User: The target is a bacterial TfoX N-terminal domain-containing protein.

Target sequence: MIDPDRIARYERLVASNSNFELKGKNMLFTSVNGYMFSQLNKAGELGIRLSKEDGEEFIKTYQSSLFKSYGAVMRGYVVLPDSMLDNTALAAKFLQKSYEFVLSLPPK

Starting antibody Fv, numbered sequentially along each chain: VH: QVQLQQSGPELVKPGASVKMSCKASGYTFTSLFMGWVKQRTGQGLEWIGEIYPKYGVTYYNEKFKDKATLTADKSSNTAYMQLSSLTSEDSAVYFCARGRKPGVLYFFYWGQGTTVTVSS VL: DIELTQSPASLSASVGETVTITCRASGNILNNLAWYQQKQGKSPQLLVYKASKLADGVPSRFSGSGSGTQYSLKINSLQPEDFGSYYCQHLYGVPPLTFGGGTKLEIK

The two are predicted to dock like this:
Amino acid sequence: MIDPDRIARYERLVASNSNFELKGKNMLFTSVNGYMFSQLNKAGELGIRLSKEDGEEFIKTYQSSLFKSYGAVMRGYVVLPDSMLDNTALAAKFLQKSYEFVLSLPPK
Amino acid sequence: QVQLQQSGPELVKPGASVKMSCKASGYTFTSLFMGWVKQRTGQGLEWIGEIYPKYGVTYYNEKFKDKATLTADKSSNTAYMQLSSLTSEDSAVYFCARGRKPGVLYFFYWGQGTTVTVSS
Amino acid sequence: DIELTQSPASLSASVGETVTITCRASGNILNNLAWYQQKQGKSPQLLVYKASKLADGVPSRFSGSGSGTQYSLKINSLQPEDFGSYYCQHLYGVPPLTFGGGTKLEIK
């Protein structure tokens, strides 16, 4: 069972920019142009999609890891650590960076 | 019809506390953020904070963090704001406001306001 | 915190004139801006959200524009009911979701 506080923080984070749209019922996520860019998994972890280079730097800088969903590593996704969820400004910046990366991809 | 019905005016002494209410009707109370706004006479609008009633999670303007406490009662569809250690600076009209759907922070609906007068 | 500088602080105009009110943000708010109208003794009412979207029931003589840090509300062909106070608000990122200082629009 996902911690209600994590669900609330993710919902508030998505609401921080009205260009984002929260989707899903059983698993909450965001997407644009057919690409998902963030997801809250069953373990209550928030995953964000970044470029390969940005993702590798993110993991080093924030002592993060590869994001998993349904037990599988999600290519291009990193875990947004709990310490960053406590810093909503920083979380909002990286969610925006993720959105911009995905928006730069060819539309599906 | 969507309504936010706020409690009546309060006349209070310095140092006291006051608790005001904002009752929602017309749609689901718990799934929408409820914001609170201060307006002193002849002055502009100040954002105080917000509450997400579904989980009881709150976010505050740092200016009001030690002044205001936001709570919600899901069973009565009512949000509350308590102001503590009142001074004349707290004399104002206080509004509750909310969006029209989940994830929307824009204040589509406003309560009528609760006037607080702090006098000795 | 993002600060909003709203100008002018007061404005006198005649019925039928066109006026423009501006709101400058201290950082990019990515069109997460609202405009509200408040008539004396009443609650504010939403006019514009997402910088340029009119709320339901708002006359088309109101329009919002801008991007980045610079936003405007334009009122074409002022009517008697348009006099009152106007406020911008940003809704981007972390609290506080700050209001501008307001513009009092008075009949000449």

All structures and binding outcomes here are computed predictions rather than experimental measurements.

What does light N32S do in CDR-L1?

Advisor: It is predicted to destabilize the complex severely. Light Asn32 hydrogen-bonds to the target's loop residues Asn17 and Ser18, including the Ser18 backbone. With serine, no reliable binding pose emerges, perhaps because its shorter side chain cannot replace the amide's bonds. The starting design remains the current lead.

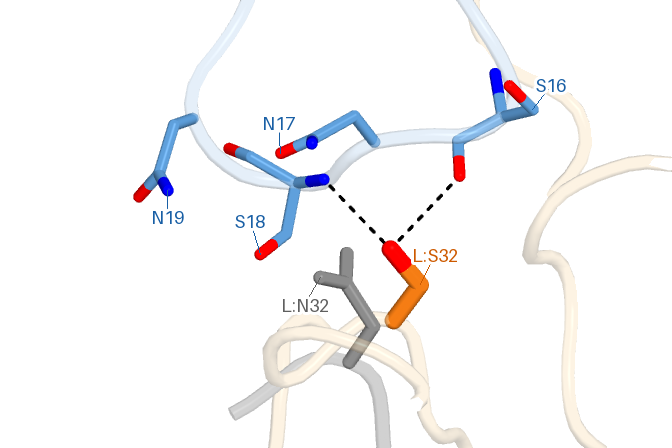
Light N32S, with the old side chain gray, the new one orange and target residues Ser16 to Asn19 blue. Dashes in these pictures mark polar contacts in a single prediction; a bond that most other predictions lack is treated as absent in the text.

User: What about light G93W, in CDR-L3?

Advisor: This is predicted to be highly damaging, and the current lead stays. Light Gly93 makes a backbone-to-backbone hydrogen bond with target Ser16, whereas the tryptophan variant has no dependable placement. Such a close approach probably leaves little room for a bulky ring.

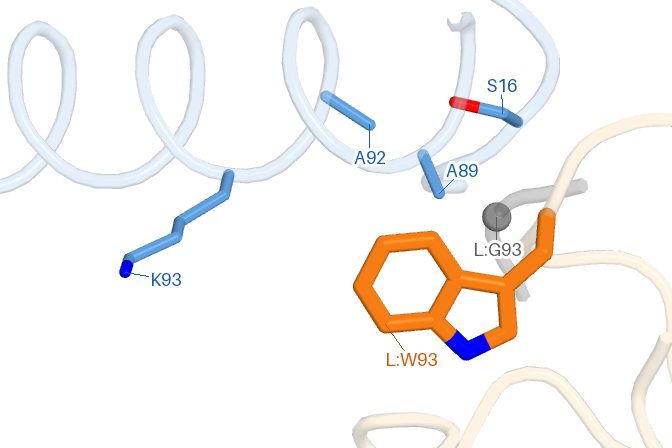
Light G93W beside target Ser16, Ala89, Ala92 and Lys93.

User: And light G93N?

Advisor: It is expected to reduce affinity, though less than tryptophan, and is dropped. The backbone bond to target Ser16 survives, so the contacts do not explain the decline. The loop may prefer glycine's small size or conformational freedom.

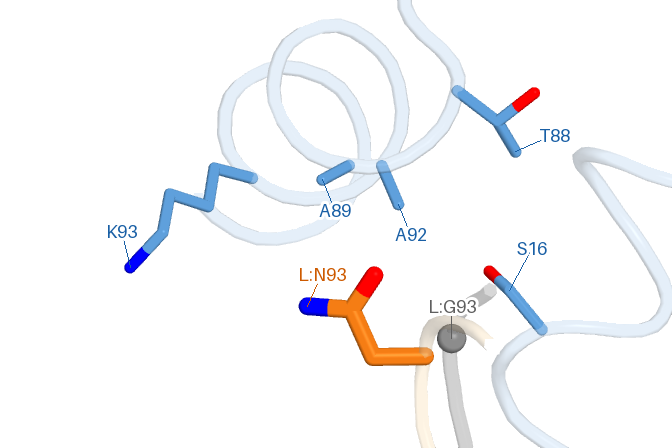
Light G93N near target Ser16, Thr88, Ala89 and Ala92.

User: How does light L30Y fare in CDR-L1?

Advisor: The modelled interface improves, making this candidate the current lead. Like leucine, tyrosine packs against target Gln96 while its backbone hydrogen-bonds to Asn19. Heavy Tyr52 loses its packing on target Ala8. No new contact accounts for the gain, although a flat ring may cover Gln96 better.

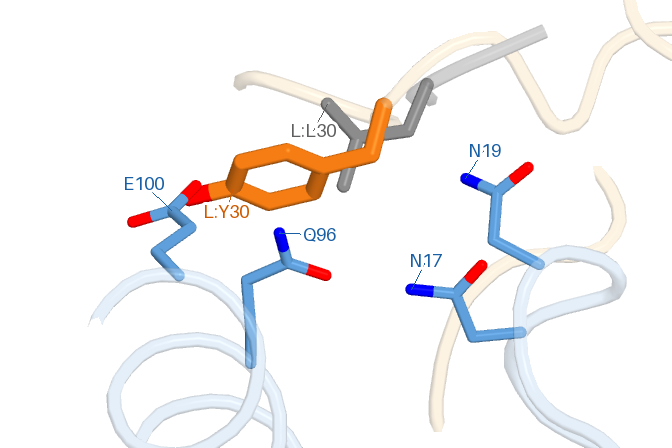
Light L30Y with target Asn17, Asn19, Gln96 and Glu100.

User: What happens with light Y30F?

Advisor: It is predicted to be tolerated, with essentially no change, so the current lead keeps tyrosine. Phenylalanine preserves the contacts with target Asn19 and Gln96, suggesting that the hydroxyl contributes little.

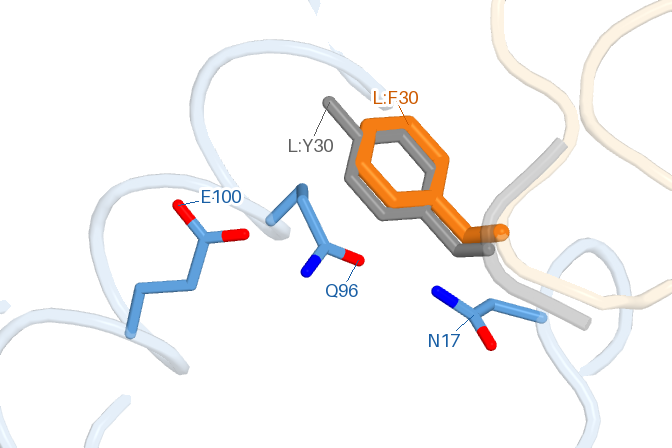
Light Y30F near target Asn17, Gln96 and Glu100.

User: What does light V94G do in CDR-L3?

Advisor: This substitution is predicted to stabilize the complex and joins the current lead. Valine packs against target Asn87, Thr88 and Ala89. Glycine gives that up and forms a backbone hydrogen bond to Arg12, while light Pro95 stops packing on that arginine. A more flexible loop may be better able to present its backbone to the target.

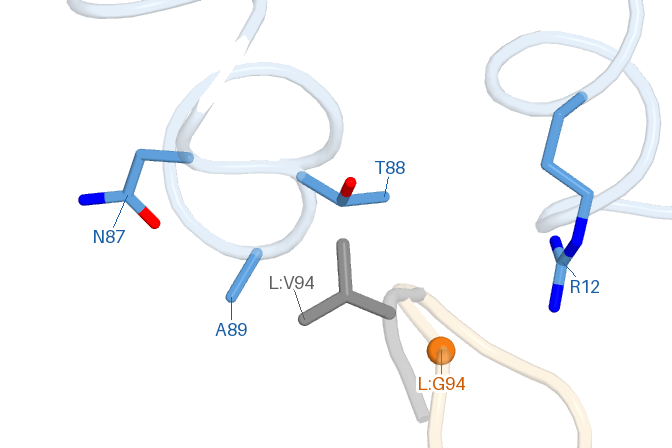
Light V94G with target Arg12, Asn87, Thr88 and Ala89.

User: Suppose heavy Y52Q and V57S, both in CDR-H2, are combined with light Y30F?

Advisor: Together they are expected to enhance affinity, and all three enter the current lead. Heavy Gln52 keeps tyrosine's hydrogen bond to target Glu11 without the ring's packing. Heavy Ser57 only grazes Ala8, much as valine does, and light Phe30 retains tyrosine's contacts. Elsewhere, light Gly93 gains a backbone bond to target Arg12, and heavy Tyr55 stops packing on Pro4. Light Y30F is neutral alone, which hints at the heavy substitutions, but neither can be credited individually.

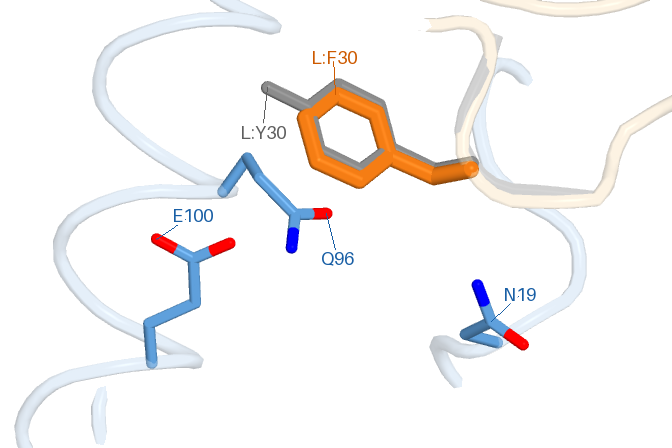
Light Y30F, one of this candidate's substitutions, beside target Asn19, Gln96 and Glu100.

User: What is the effect of light N32Y?

Advisor: The modelled interface deteriorates sharply, so asparagine stays. Its hydrogen bonds and packing at target Asn17 and Ser18 give way to an uncertain pose. Since both a smaller and a larger residue fare badly, the site seems to need the amide's particular size and bonding geometry.

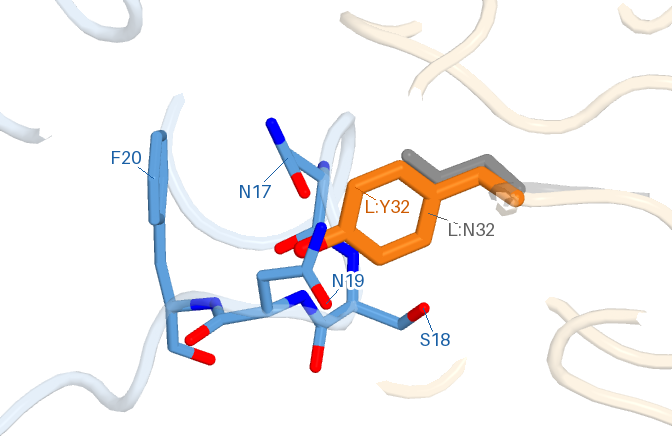
Light N32Y, laid onto the earlier design's pose, with target Asn17, Ser18, Asn19 and Phe20.

User: And heavy E50R, in CDR-H2?

Advisor: It is predicted to destabilize the complex greatly and is not kept. Heavy Glu50 packs against target Arg12 and forms a salt bridge with it, while the variant has no convincing pose. Reversing the charge probably turns that attraction into repulsion.

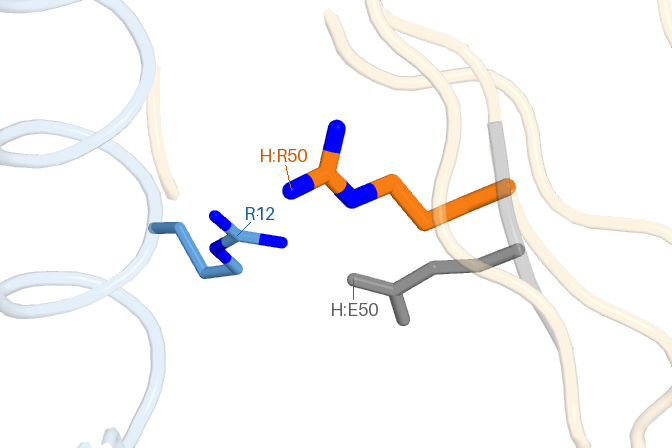
Heavy E50R with target Arg12.

User: How about light Y92F, in CDR-L3?

Advisor: Affinity is expected to stay about the same, and the current lead keeps tyrosine. Light Tyr92 packs against target Asn17 and Ala92 and hydrogen-bonds to the latter's backbone. Phenylalanine loses the bond but keeps the packing and extends it to Lys93. Either the hydroxyl matters little or the added packing compensates.

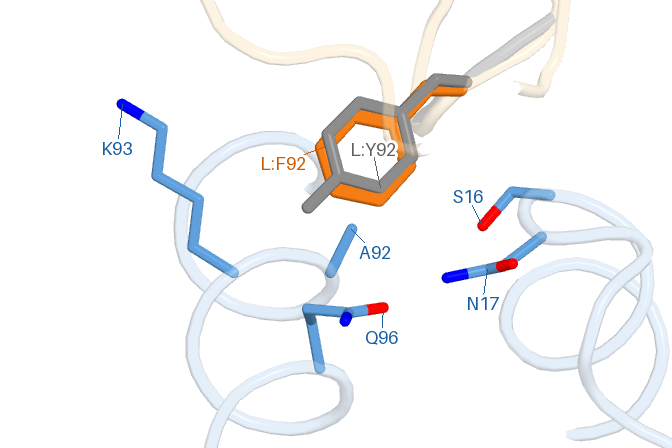
Light Y92F among target Asn17, Ala92, Lys93 and Gln96.

User: What comes of heavy F33D, in CDR-H1?

Advisor: A large reduction in affinity is expected, so phenylalanine remains. Its ring packs against target Arg12, whereas aspartate makes no lasting target contact. Heavy Gln52 loses its bond to target Glu11, light Tyr92 loses its bond to target Ala92, and heavy Val104 replaces Leu105 against target Ala15. An acid might seem a natural partner for arginine, but this position apparently needs a broad packing surface, and heavy Glu50 already supplies the charge.

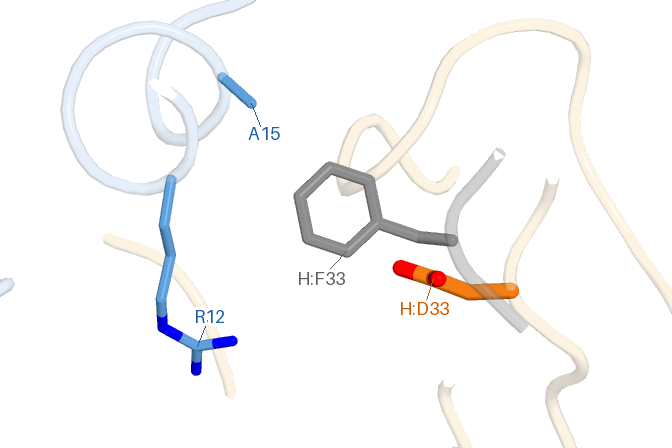
Heavy F33D near target Arg12 and Ala15.

User: What does light N32S do in the current lead?

Advisor: Here too it is predicted to be severely damaging, and it is set aside. Serine only brushes target Asn17 and Ser18, without asparagine's hydrogen bonds. That supports the idea that it is too short, and the substitutions adopted elsewhere do not compensate.

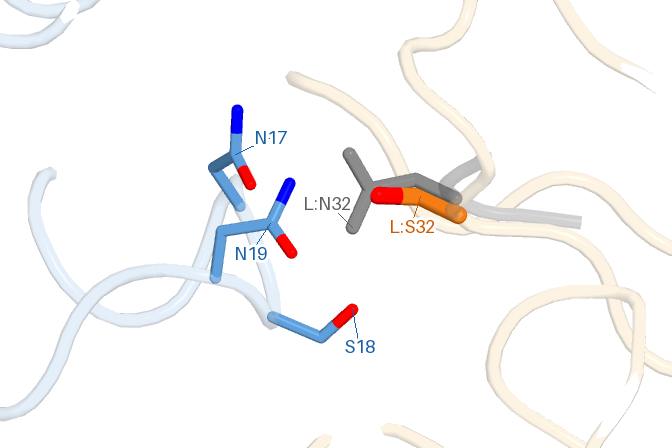
Light N32S beside target Asn17, Ser18 and Asn19.

User: And heavy Y55S, in CDR-H2?

Advisor: The modelled interface deteriorates, leaving the current lead in place. Heavy Tyr55 lies against target Ile7, Ala8 and Glu11 and hydrogen-bonds to Glu11. Serine makes only glancing contact with Ala8, and light Tyr92 also loses its packing on target Ala92. Serine has a hydroxyl too, but probably lacks the reach and surface to engage this helix.

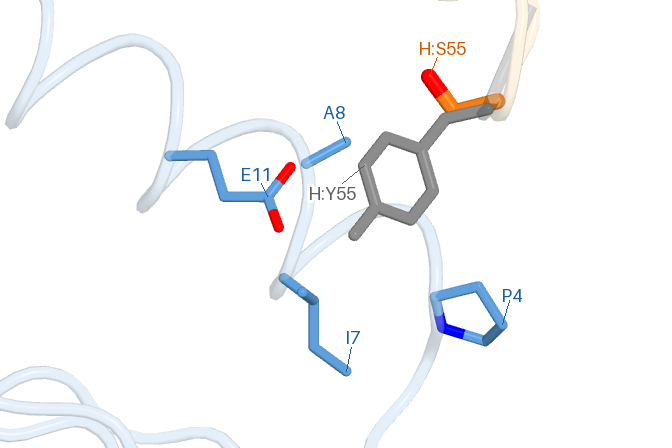
Heavy Y55S with target Pro4, Ile7, Ala8 and Glu11.

User: What about heavy Q52Y and S57V together with light G94T?

Advisor: The combination is predicted to destabilize the complex, and none of it carries forward. Heavy Tyr52 keeps the bond to target Glu11 and adds packing there, while heavy Val57 rests on Ala8. Light Gly94 has only marginal target contact in the current lead, whereas threonine packs against Thr88 and Ala89 and bonds to the Ala89 backbone. Heavy Tyr55 regains packing on target Pro4, as does light Pro95 on Arg12.

However, heavy Tyr55 loses its bond and packing at Glu11, and light Tyr92 loses its bond to target Ala92. These losses may outweigh the gains, but no single substitution can be blamed.

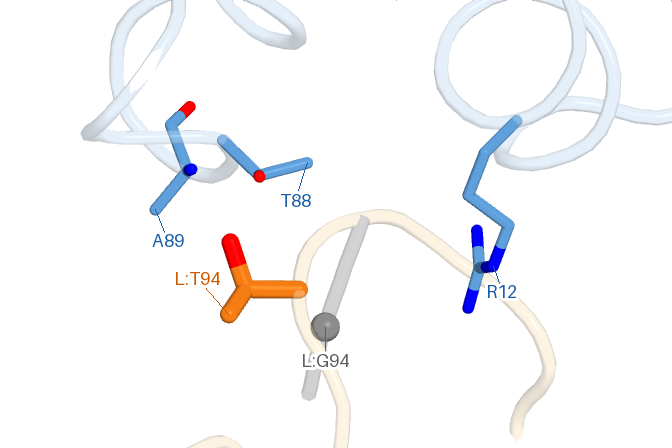
Light G94T, one of this candidate's substitutions, near target Arg12, Thr88 and Ala89.

User: How does light L91F fare in CDR-L3?

Advisor: It is predicted to be neutral, so the current lead keeps leucine. Leucine just skims target Ser16 and Asn17, while phenylalanine packs against Ser16 and Ser18. Light Gly93, however, loses its backbone bonds to target Arg12 and Ser16, which may cancel the benefit.

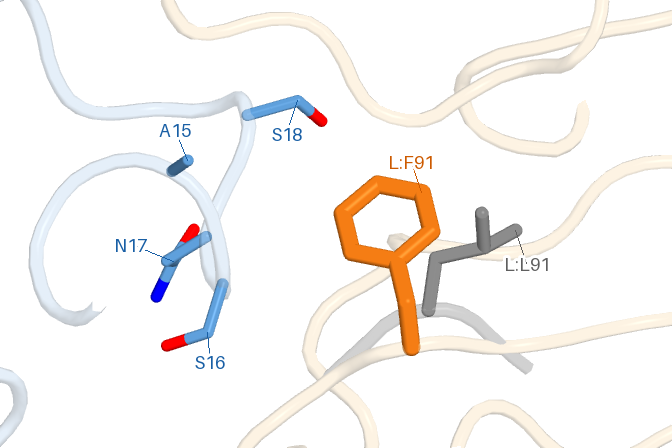
Light L91F beside target Ala15, Ser16, Asn17 and Ser18.

User: Which design is best overall, and what does this target want from a binder?

Advisor: The best carries heavy Y52Q and V57S with light L30F and V94G. Its modelled interface is a confident prediction and is far better than the starting one.

Final sequences: VH: QVQLQQSGPELVKPGASVKMSCKASGYTFTSLFMGWVKQRTGQGLEWIGEIQPKYGSTYYNEKFKDKATLTADKSSNTAYMQLSSLTSEDSAVYFCARGRKPGVLYFFYWGQGTTVTVSS VL: DIELTQSPASLSASVGETVTITCRASGNIFNNLAWYQQKQGKSPQLLVYKASKLADGVPSRFSGSGSGTQYSLKINSLQPEDFGSYYCQHLYGGPPLTFGGGTKLEIK

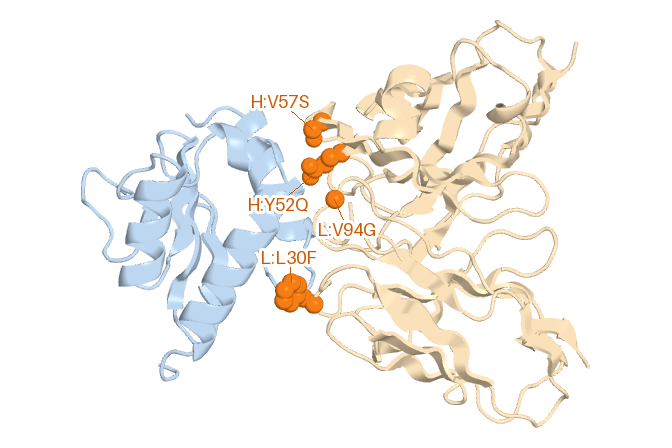
The final complex, with the target pale blue, the binder pale orange and side chains that differ from the start as orange spheres.

At target Arg12, the predictions favor an acid at heavy 50 and an aromatic ring at heavy 33. On the same helix, they favor tyrosine at heavy 55 against Ile7, Ala8 and Glu11. Heavy Gln52 and Ser57 are supported only as part of a combination.

At the target's Asn17 and Ser18, they favor the amide of light Asn32. Light 30 and 92 accept either tyrosine or phenylalanine, against target Gln96 and Ala92 respectively. Glycine is preferred at light 93, whose backbone meets Ser16 and Arg12, and fares better than valine at light 94. Heavy Tyr59, Leu105 and Tyr106 and light Lys50 also contact the target, but no candidate tests them.

The predictions argue against a positive charge at heavy 50, small polar replacements for the rings at heavy 33 and 55, serine or tyrosine at light 32, and added bulk at light 93. They also give little reason to add packing that costs neighboring residues their hydrogen bonds.